Q: What is the target?

A: A protein from Nevskia containing an outer membrane protein assembly factor BamE domain, possibly represented here by just one domain. The binder is a nanobody. Every structure and binding effect discussed here is computed rather than measured.

Q: The target sequence is: MNAFRAVTLAGVFALAACSSKVTPENYDKIGPGMSRAEVHAILGKPDDVNAEDIGGLLSLSKERWHAGKKVLTVTYGNDSVALKSFETESDTPK

The starting nanobody is: QVQLQESGGGLVQPGGSLRLSCAASGSIFRNGHPGWYRQVPGKERELVATIYLDGTTLFADSARGRFTISRGNAKNTVYLQMNNLKPEDTAVYYCWSVDLVRDFAETWGQGTQVTVSS

Predicted structure:
């Protein structure tokens, strides 16, 4: 099923936000350098976790939270936020 | 098409310095953690330096204190400054990046030879 751009997601978000900490306001609180524990304090437990160790030196992980058709993603390098996004889920996820 | 292109390798005497450069196509460095691996013949590749999006750097013990990694102004180039080079630094050096957006896929350059010898 194809997802649409988030401009109209206030209605969808209201439906999800009745039961979820995954909101635009909480997304905006997450910043570069924030620890995993601090992110979890804001968003709660992630729905998905993917982690890798690279070269015995670099630890990476990606955590995802679903809010209706939107997905909030946080990517960590060595337990520190490197990237974040809050996008409508694509109709061809990989 | 070359996604990562190294330059700056060559012959240098012990104690000398070299600066390696890597140019990336597209968004490889904006969406990832770039770095440098090296490979001594007969051994596995070793990640020697990487730089985070926020500018924080990590180094293997063998490189710490002698090597510096940095990004260029346009964010599509990464440099490895190697000082006080030793014969054991002789290796093929590979530019490398890991994608942070999708699936942690790794991209590799073709490699540049660094030889530290009298």
């Amino acid at each position: 099923m194809n997802a649409f751009r988030a401009v109209t997601l206030a209605g969808v978000f209201a439906l999800a936000a009745c039961s979820s900490k995954v909101t635009p306001e909480n997304y905006d609180k997450i910043g570069p350098g924030m620890s995993r524990a601090e992110v979890h304090a804001i968003l709660g437990k992630p729905d998905d976790v993917n982690a890798e160790d690279i070269g015995g030196l670099l630890s990476l992980s990606k955590e995802r939270w679903h809010a209706g058709k939107k997905v909030l993603t946080v990517t960590y390098g060595n337990d520190s936020v490197a990237l974040k996004s809050f996008e409508t889920e694509s109709d061809t996820p990989k | 098409q070359v996604q990562l292109q190294e330059s700056g390798g060559g012959l240098v005497q012990p104690g000398g310095s070299l600066r390696l450069s890597c140019a990336a196509s597209g968004s490889i460095f904006r969406n990832g953690h770039p770095g440098w691996y090296r490979q001594v013949p007969g051994k596995e590749r070793e990640l020697v330096a990487t730089i985070y999006l926020d500018g924080t750097t990590l180094f293997a013990d063998s490189a710490r204190g002698r090597f510096t990694i940095s990004r260029g102004n346009a964010k599509n180039t990464v440099y490895l400054q190697m000082n006080n080079l030793k014969p054991e630094d002789t290796a093929v050096y590979y530019c490398w990046s890991v994608d942070l957006v999708r699936d942690f896929a790794e991209t590799w350059g073709q490699g540049t030879q660094v030889t530290v010898s009298s």

Where is the site?

A: Mostly on the target's strands, where nonpolar I54, L57, L58, L60 and L83 lie among polar E52, K62, R64 and T75, with G55 and N78 in loops. Numbering is sequential along each chain, not an antibody scheme. Each round mutates the parent sequence, the best nanobody so far, and only an improvement replaces it.

Q: Should Y52R, V101F and E106Q together be considered a downgrade from the start?

A: No, the prediction is essentially a lateral move, so the parent stays. In CDR2, Y52 lies against target L58, G77 and N78 and hydrogen-bonds to N78; arginine instead bonds to the G77 backbone. In CDR3, F101 trades a backbone bond to target K62 for contact with L83, while position 106 still only grazes target I54. The changes may offset one another.

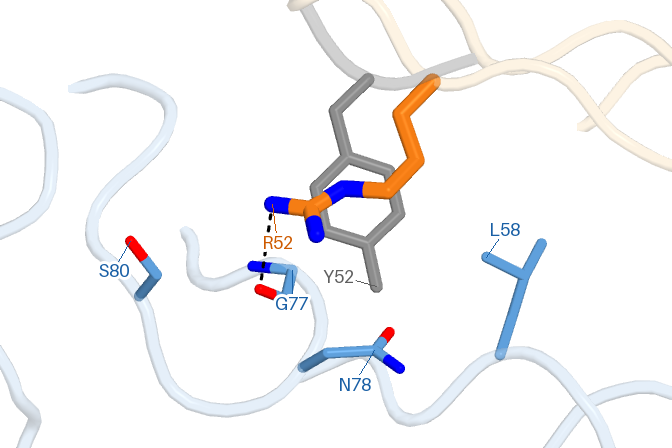
Y52R near target L58, G77, N78 and S80, with the old side chain gray, the new one orange and target residues blue. Dashes in these pictures mark polar contacts in a single prediction; the discussion ignores those that don't recur across predictions.

Q: Is the Y52V, F59P, F104M variant predicted to bind more strongly?

A: No, it appears to bind far more weakly, with no reliable pose. CDR3's F104 normally spans target N50, E52, L60, S61, K62 and T75. Losing that ring and Y52 may remove too much surface, and proline at 59, which lies at the interface's edge, could distort CDR2.

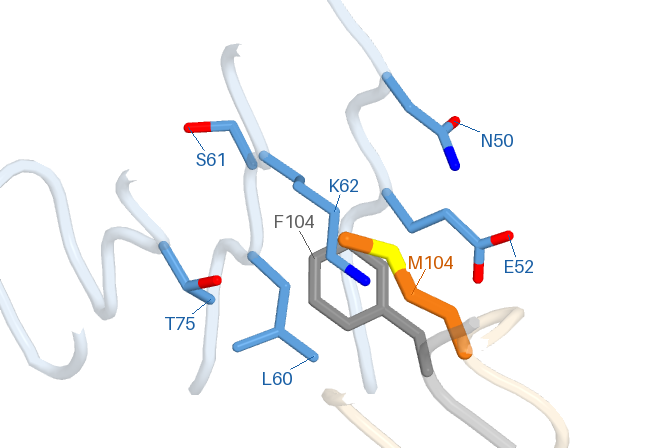
F104M beside target N50, E52, L60, S61, K62 and T75.

Q: Before I put T50L with V98L on the order sheet, does it hurt binding?

A: Yes, predicted binding suffers badly, and the nanobody finds no convincing placement. CDR2's T50 brushes target L58, and CDR3's V98 rests on target I54 and L60. Leucine suits that greasy surface chemically but may be too long here.

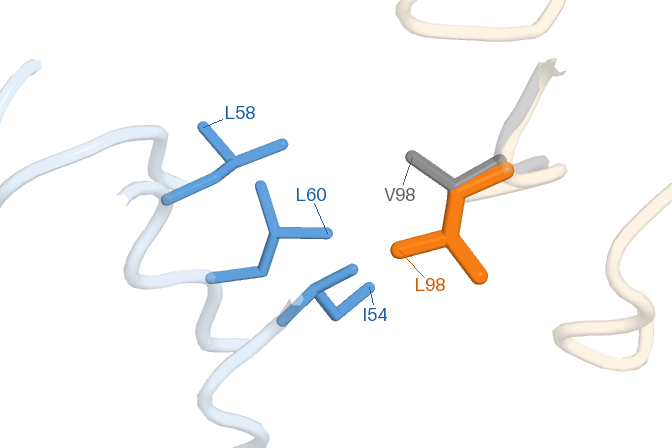
V98L, overlaid on the parent's pose, with target I54, L58 and L60.

Q: True or false: relative to the parent, L58S, V101L and F104V would favor binding.

A: False; predicted binding is about the same, and the parent stands. The nanobody's S58 keeps contact with target L57 and bonds to its backbone, as Y52 now does too. L101 reaches target L83, but V104 retains only L60. The new contacts may compensate for the missing ring.

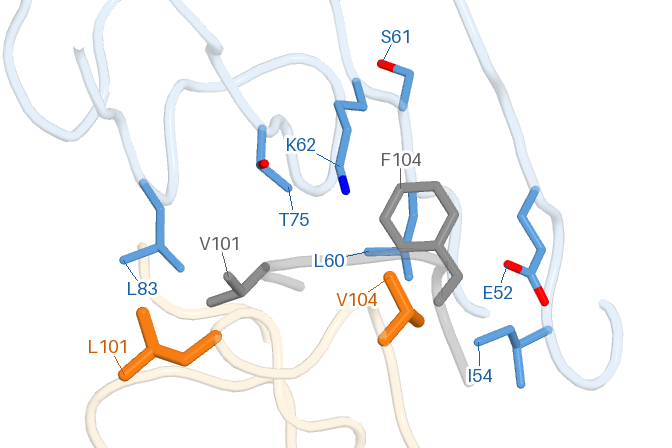
F104V and V101L among target E52, I54, L60, S61, K62, T75 and L83.

Q: Gain, loss or no change from L58F with L100Y?

A: A large predicted loss, without a dependable pose. CDR3's L100 nestles among target L60, T75 and L83 while making backbone bonds to K62 and T75. Tyrosine may not fit there, though the new ring at 58, where leucine meets target L57, could also contribute.

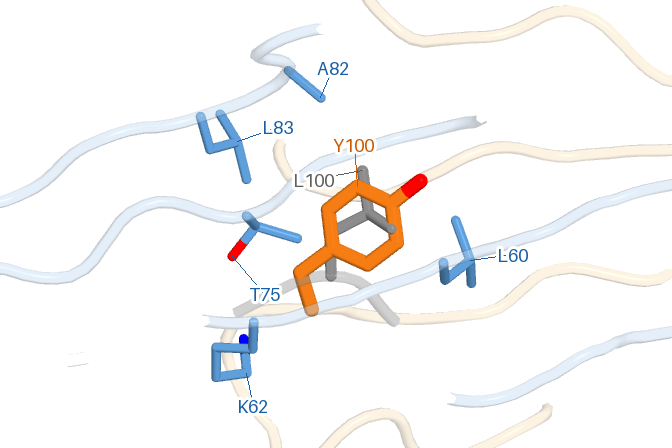
L100Y, overlaid on the parent's pose, with target L60, K62, T75, A82 and L83.

Q: Is the combination of L100I, V101Y and F104H a downgrade?

A: Yes, a steep predicted downgrade that leaves the pose uncertain. All three positions lie in the CDR3 stretch contacting target K62. Isoleucine's earlier branching and histidine's smaller, more polar ring may disturb that fit, but the effects cannot be separated.

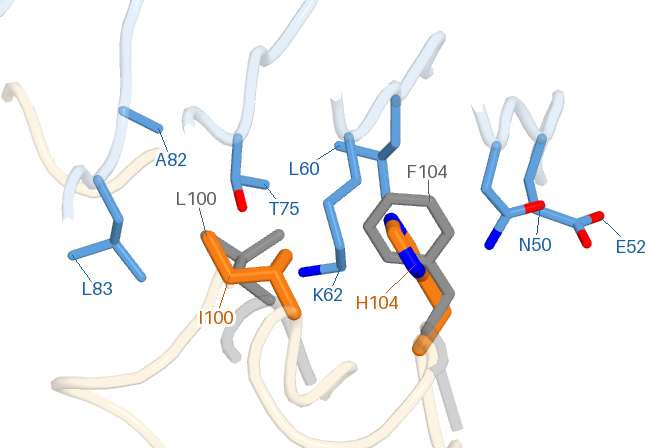
F104H and L100I, overlaid on the parent's pose, with target N50, E52, L60, K62, T75, A82 and L83.

Q: Should W96M, V98M and E106M strengthen binding?

A: No, predicted binding is much weaker, and no trustworthy complex emerges. These CDR3 residues cluster around target I54, which W96 and V98 cover and E106 only skims. Flexible methionines may be poor substitutes for a rigid ring and a compact valine.

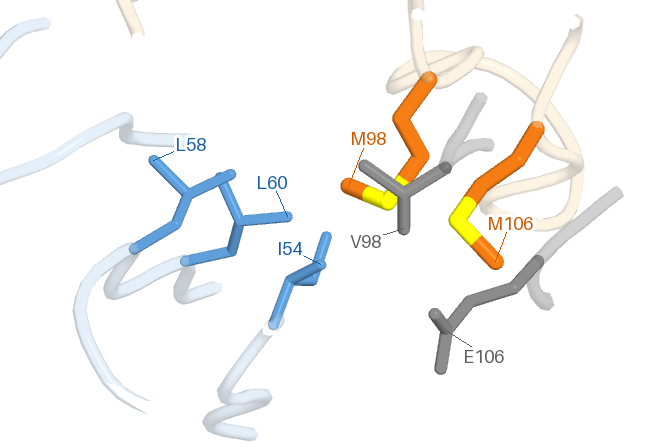
V98M and E106M near target I54, L58 and L60.

Q: Before I order L58K with E106D, does it hurt binding?

A: No, it is predicted to help, and this becomes the parent sequence. K58 still lies against target L57, plausibly through its hydrocarbon stem, while the shorter D106 makes no lasting contact. Y52 exchanges its bond to target N78 for bonds to the L57 and S59 backbone, and T50 settles against target L58. A better-seated CDR2 could explain the gain, though neither mutation is tested alone.

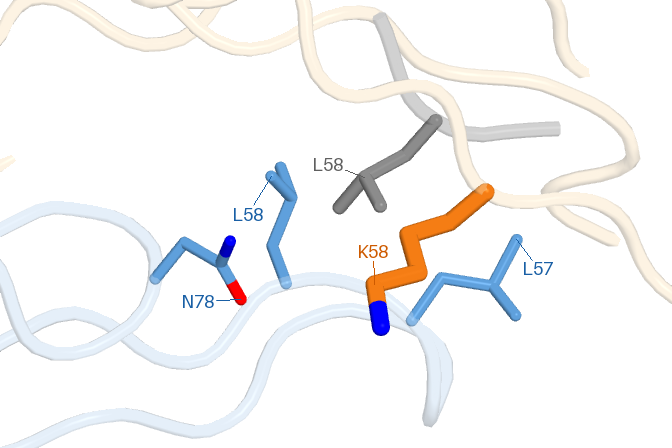
L58K beside target L57, L58 and N78.

Q: True or false: T50M, W96F and F104E would favor binding.

A: False; they are predicted to disfavor it strongly, and the pose is unresolved. T50 and W96 both contact target L58 in this parent, so reshaping them may spoil that fit. Glutamate at 104 would also put a negative charge near target E52 and nonpolar L60.

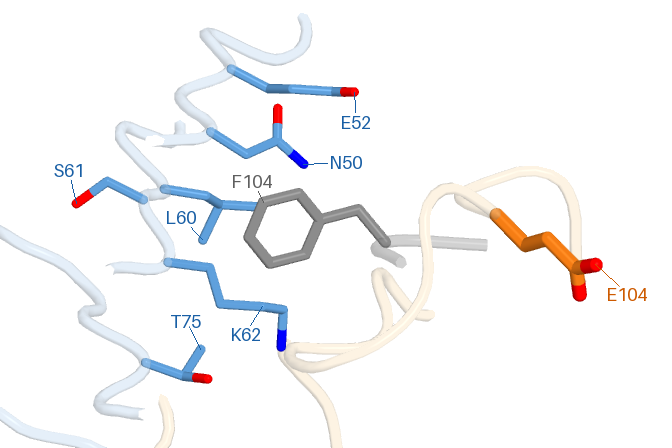
F104E, overlaid on the parent's pose, with target N50, E52, L60, S61, K62 and T75.

Q: Gain, loss or no change from K58L with F59I?

A: A large computed loss. The restored leucine touches target L57 and L58, and I59 grazes L57 just as phenylalanine does. Y52 returns to target N78, giving up its bonds to the target backbone. That reverses a change seen with K58, but hardly explains so large a drop.

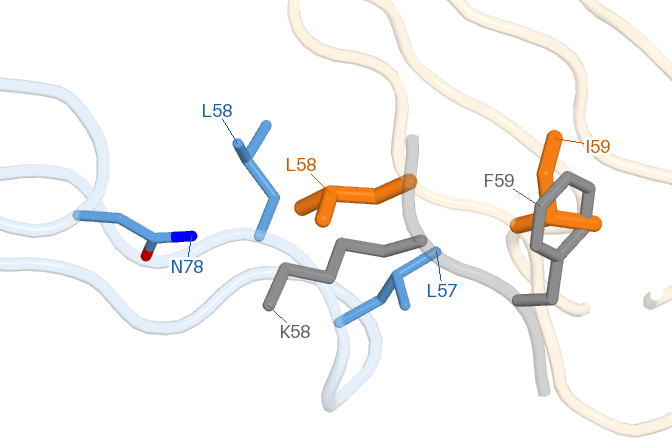
K58L and F59I near target L57, L58 and N78.

Q: Would K58Q, L100I and D103G be a downgrade?

A: Yes, a predicted downgrade. Q58 largely leaves target L57. I100 keeps target T75 and L83 but loses L60, and its backbone bonds to T75 rather than K62. Glycine removes the salt bridge that CDR3's D103 makes with target R64 in the parent. Any of these could cost binding.

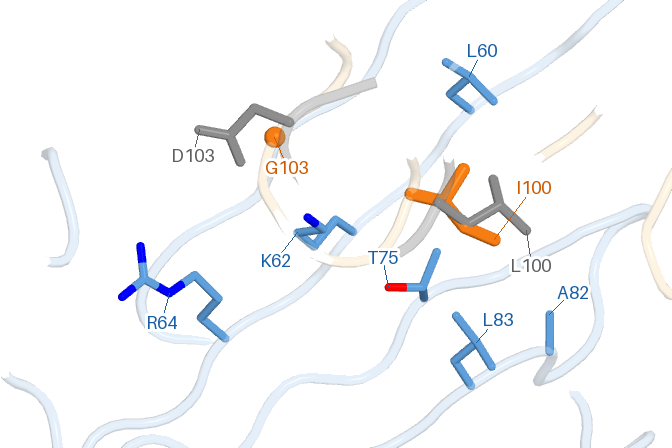
L100I and D103G with target L60, K62, R64, T75, A82 and L83.

Q: Is Y52R, W96F, F104L predicted to bind more strongly?

A: No, far more weakly, with no credible pose. Y52R appears in an earlier neutral variant, so suspicion leans toward shrinking both W96, over target I54 and L58, and F104, over L60. The parent has changed since then, however.

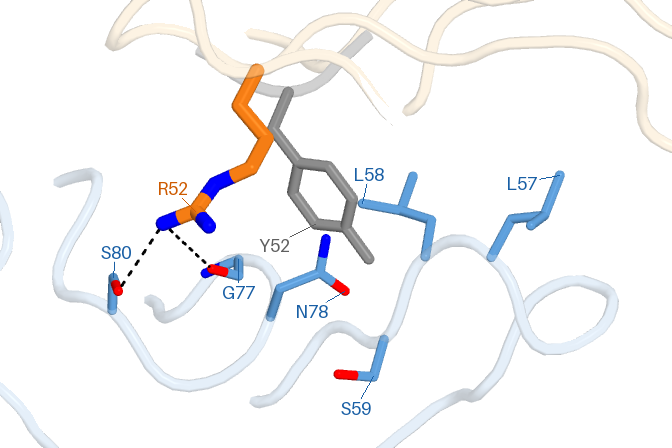
Y52R near target L57, L58, S59, G77, N78 and S80.

Q: Does Y52W with F104Y hurt binding, if I order it?

A: Yes, severely in the prediction, which settles on no clear pose. Both positions stay aromatic but grow. Tryptophan may crowd target G77 and N78, or the added hydroxyl at 104 may fit poorly around target K62 and T75.

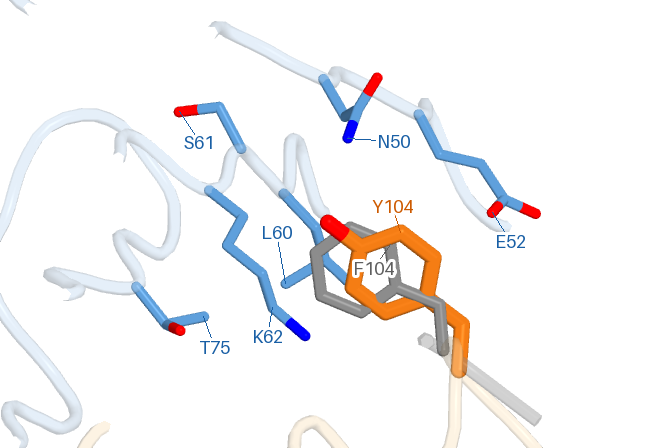
F104Y beside target N50, E52, L60, S61, K62 and T75.

Q: True or false: L100V with D103L would favor binding.

A: False; computed binding falls sharply, and the placement is unreliable. Valine may be too short to fill the space among target L60, T75 and L83, and leucine cannot replace aspartate's charge pairing with target R64.

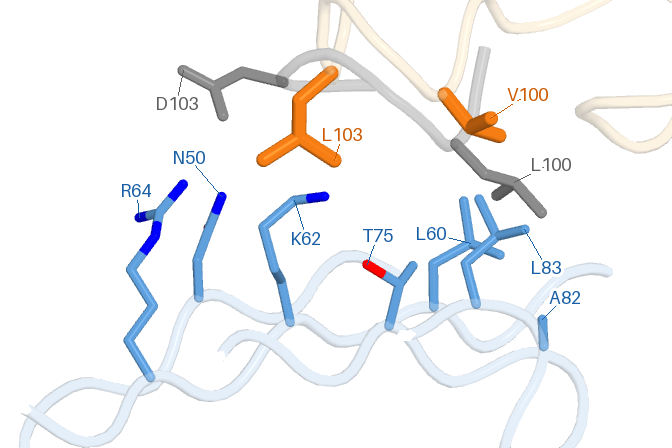
L100V and D103L, overlaid on the parent's pose, with target N50, L60, K62, R64, T75, A82 and L83.

Q: Gain, loss or no change from Y52F with F104N?

A: A predicted loss. F52 keeps contact with target L58, G77 and N78 but loses tyrosine's hydrogen bonds. N104 bonds to target E52 and touches L60, yet gives up S61, K62 and T75. The D103 salt bridge also disappears, so the new polar contact seems insufficient compensation.

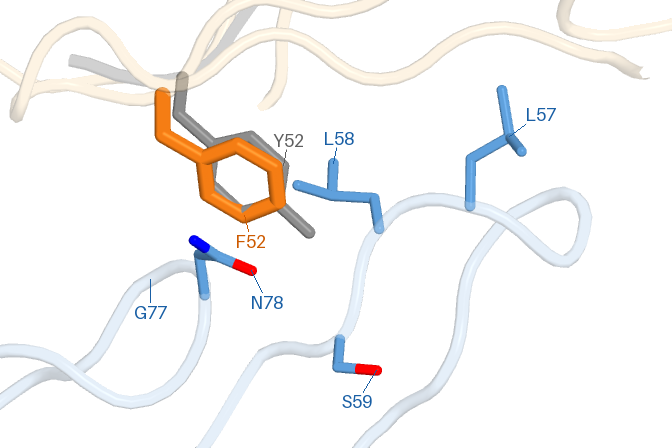
Y52F beside target L57, L58, S59, G77 and N78.

Q: Should T50I with L100F count as a downgrade?

A: Yes, a major one in the prediction. I50 leaves target L58 and only brushes L57. F100 keeps target T75 and L83 but loses L60 and the backbone bond to K62, and D103 parts from R64. The larger ring may be displacing CDR3.

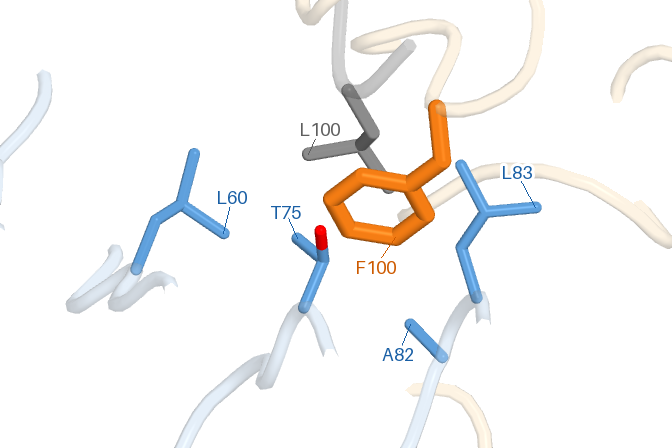
L100F among target L60, T75, A82 and L83.

Q: Are Y52R, T56R and K58E expected to strengthen binding?

A: No, binding appears comparable, so the parent remains. R52 only skims target G77 and N78, CDR2's R56 gives up threonine's bond to N78, and E58 makes only faint contact with L57 and N78. The D103 salt bridge goes too. These thinner contacts do not explain why the prediction holds up.

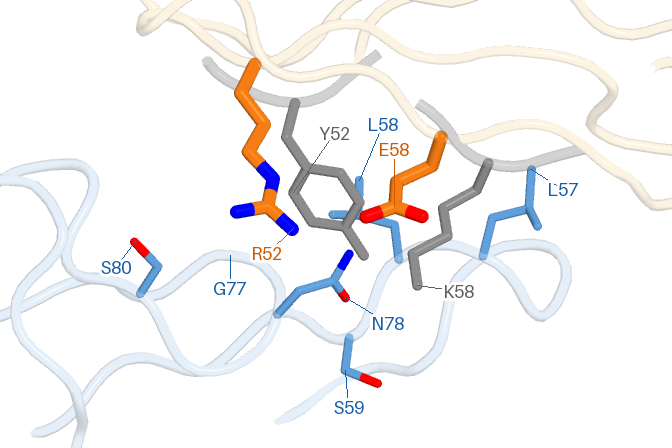
Y52R and K58E near target L57, L58, S59, G77, N78 and S80.

Q: Before D54L with L100H goes on the order sheet, does it hurt binding?

A: Yes, predicted binding suffers greatly, with no well-defined complex. CDR2's D54 is only marginally in contact with target N78 and S80. The likelier cause is polar histidine replacing leucine between target L60 and L83, though this is not isolated.

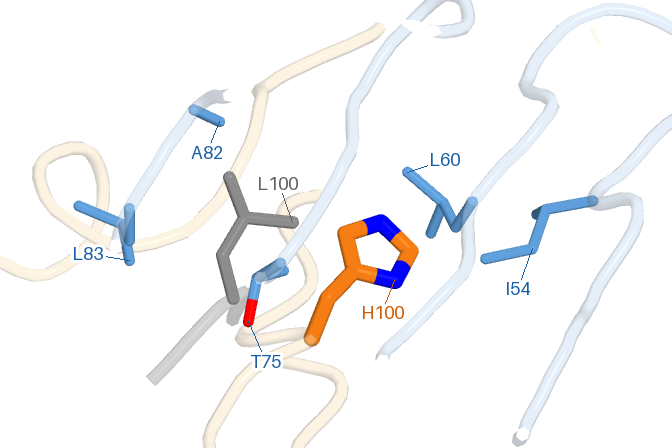
L100H, overlaid on the parent's pose, with target I54, L60, T75, A82 and L83.

Q: True or false: Y52M, A105P and D106K would favor binding.

A: True in the prediction, and this becomes the parent sequence. M52 preserves contact with target L58, G77 and N78 without tyrosine's hydrogen bonds. K106 forms a salt bridge with target E52, where aspartate has no stable partner, and R102 gains a backbone bond to target K62. Position 105 still makes no lasting contact, though proline might stiffen CDR3. The charge pairing is a plausible contributor, but the mutations share the credit.

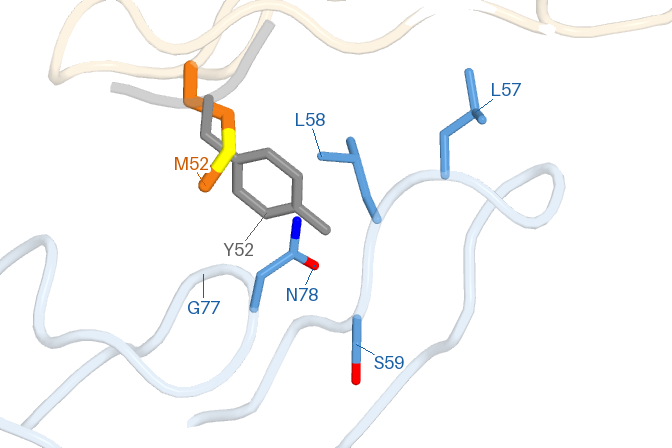
Y52M beside target L57, L58, S59, G77 and N78.

Q: Which design is best overall?

A: That one, predicted to be far better than the start, with a confidently modelled interface. Its net mutations are Y52M, L58K, A105P and E106K.

Its sequence is: QVQLQESGGGLVQPGGSLRLSCAASGSIFRNGHPGWYRQVPGKERELVATIMLDGTTKFADSARGRFTISRGNAKNTVYLQMNNLKPEDTAVYYCWSVDLVRDFPKTWGQGTQVTVSS

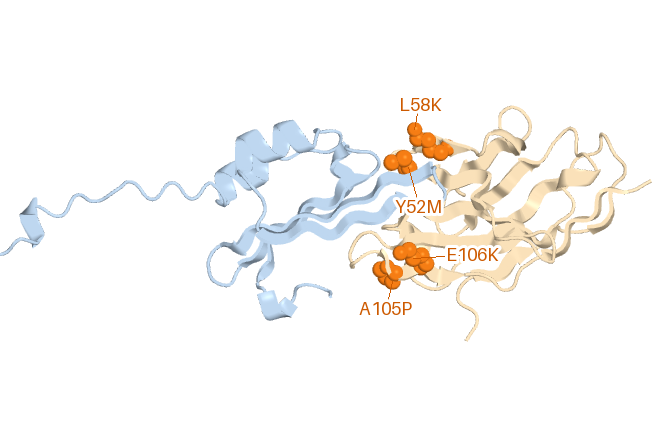
The whole final complex, with the target pale blue, the nanobody pale orange and side chains that differ from the start as orange spheres.

Q: What does this target want from a binder?

A: The predictions favor a closely fitted nonpolar core, with leucine at nanobody position 100 against target L60, T75 and L83, and W96 and V98 over I54. They favor a small T50 against target L58, and F104 across L60 and K62, although valine at 104 is tolerated in one combination. CDR3 backbone bonds to target K62 and T75 accompany that packing.

The edges allow more variety. The best design has methionine at 52 against target G77 and N78, lysine at 58 along L57, and complementary charges, with D103 facing target R64 and K106 facing E52.

The predictions argue against enlarging T50 or V98, shrinking W96, replacing L100, or putting a polar side chain at 104. Every round combines mutations, so these are patterns across variants rather than isolated effects.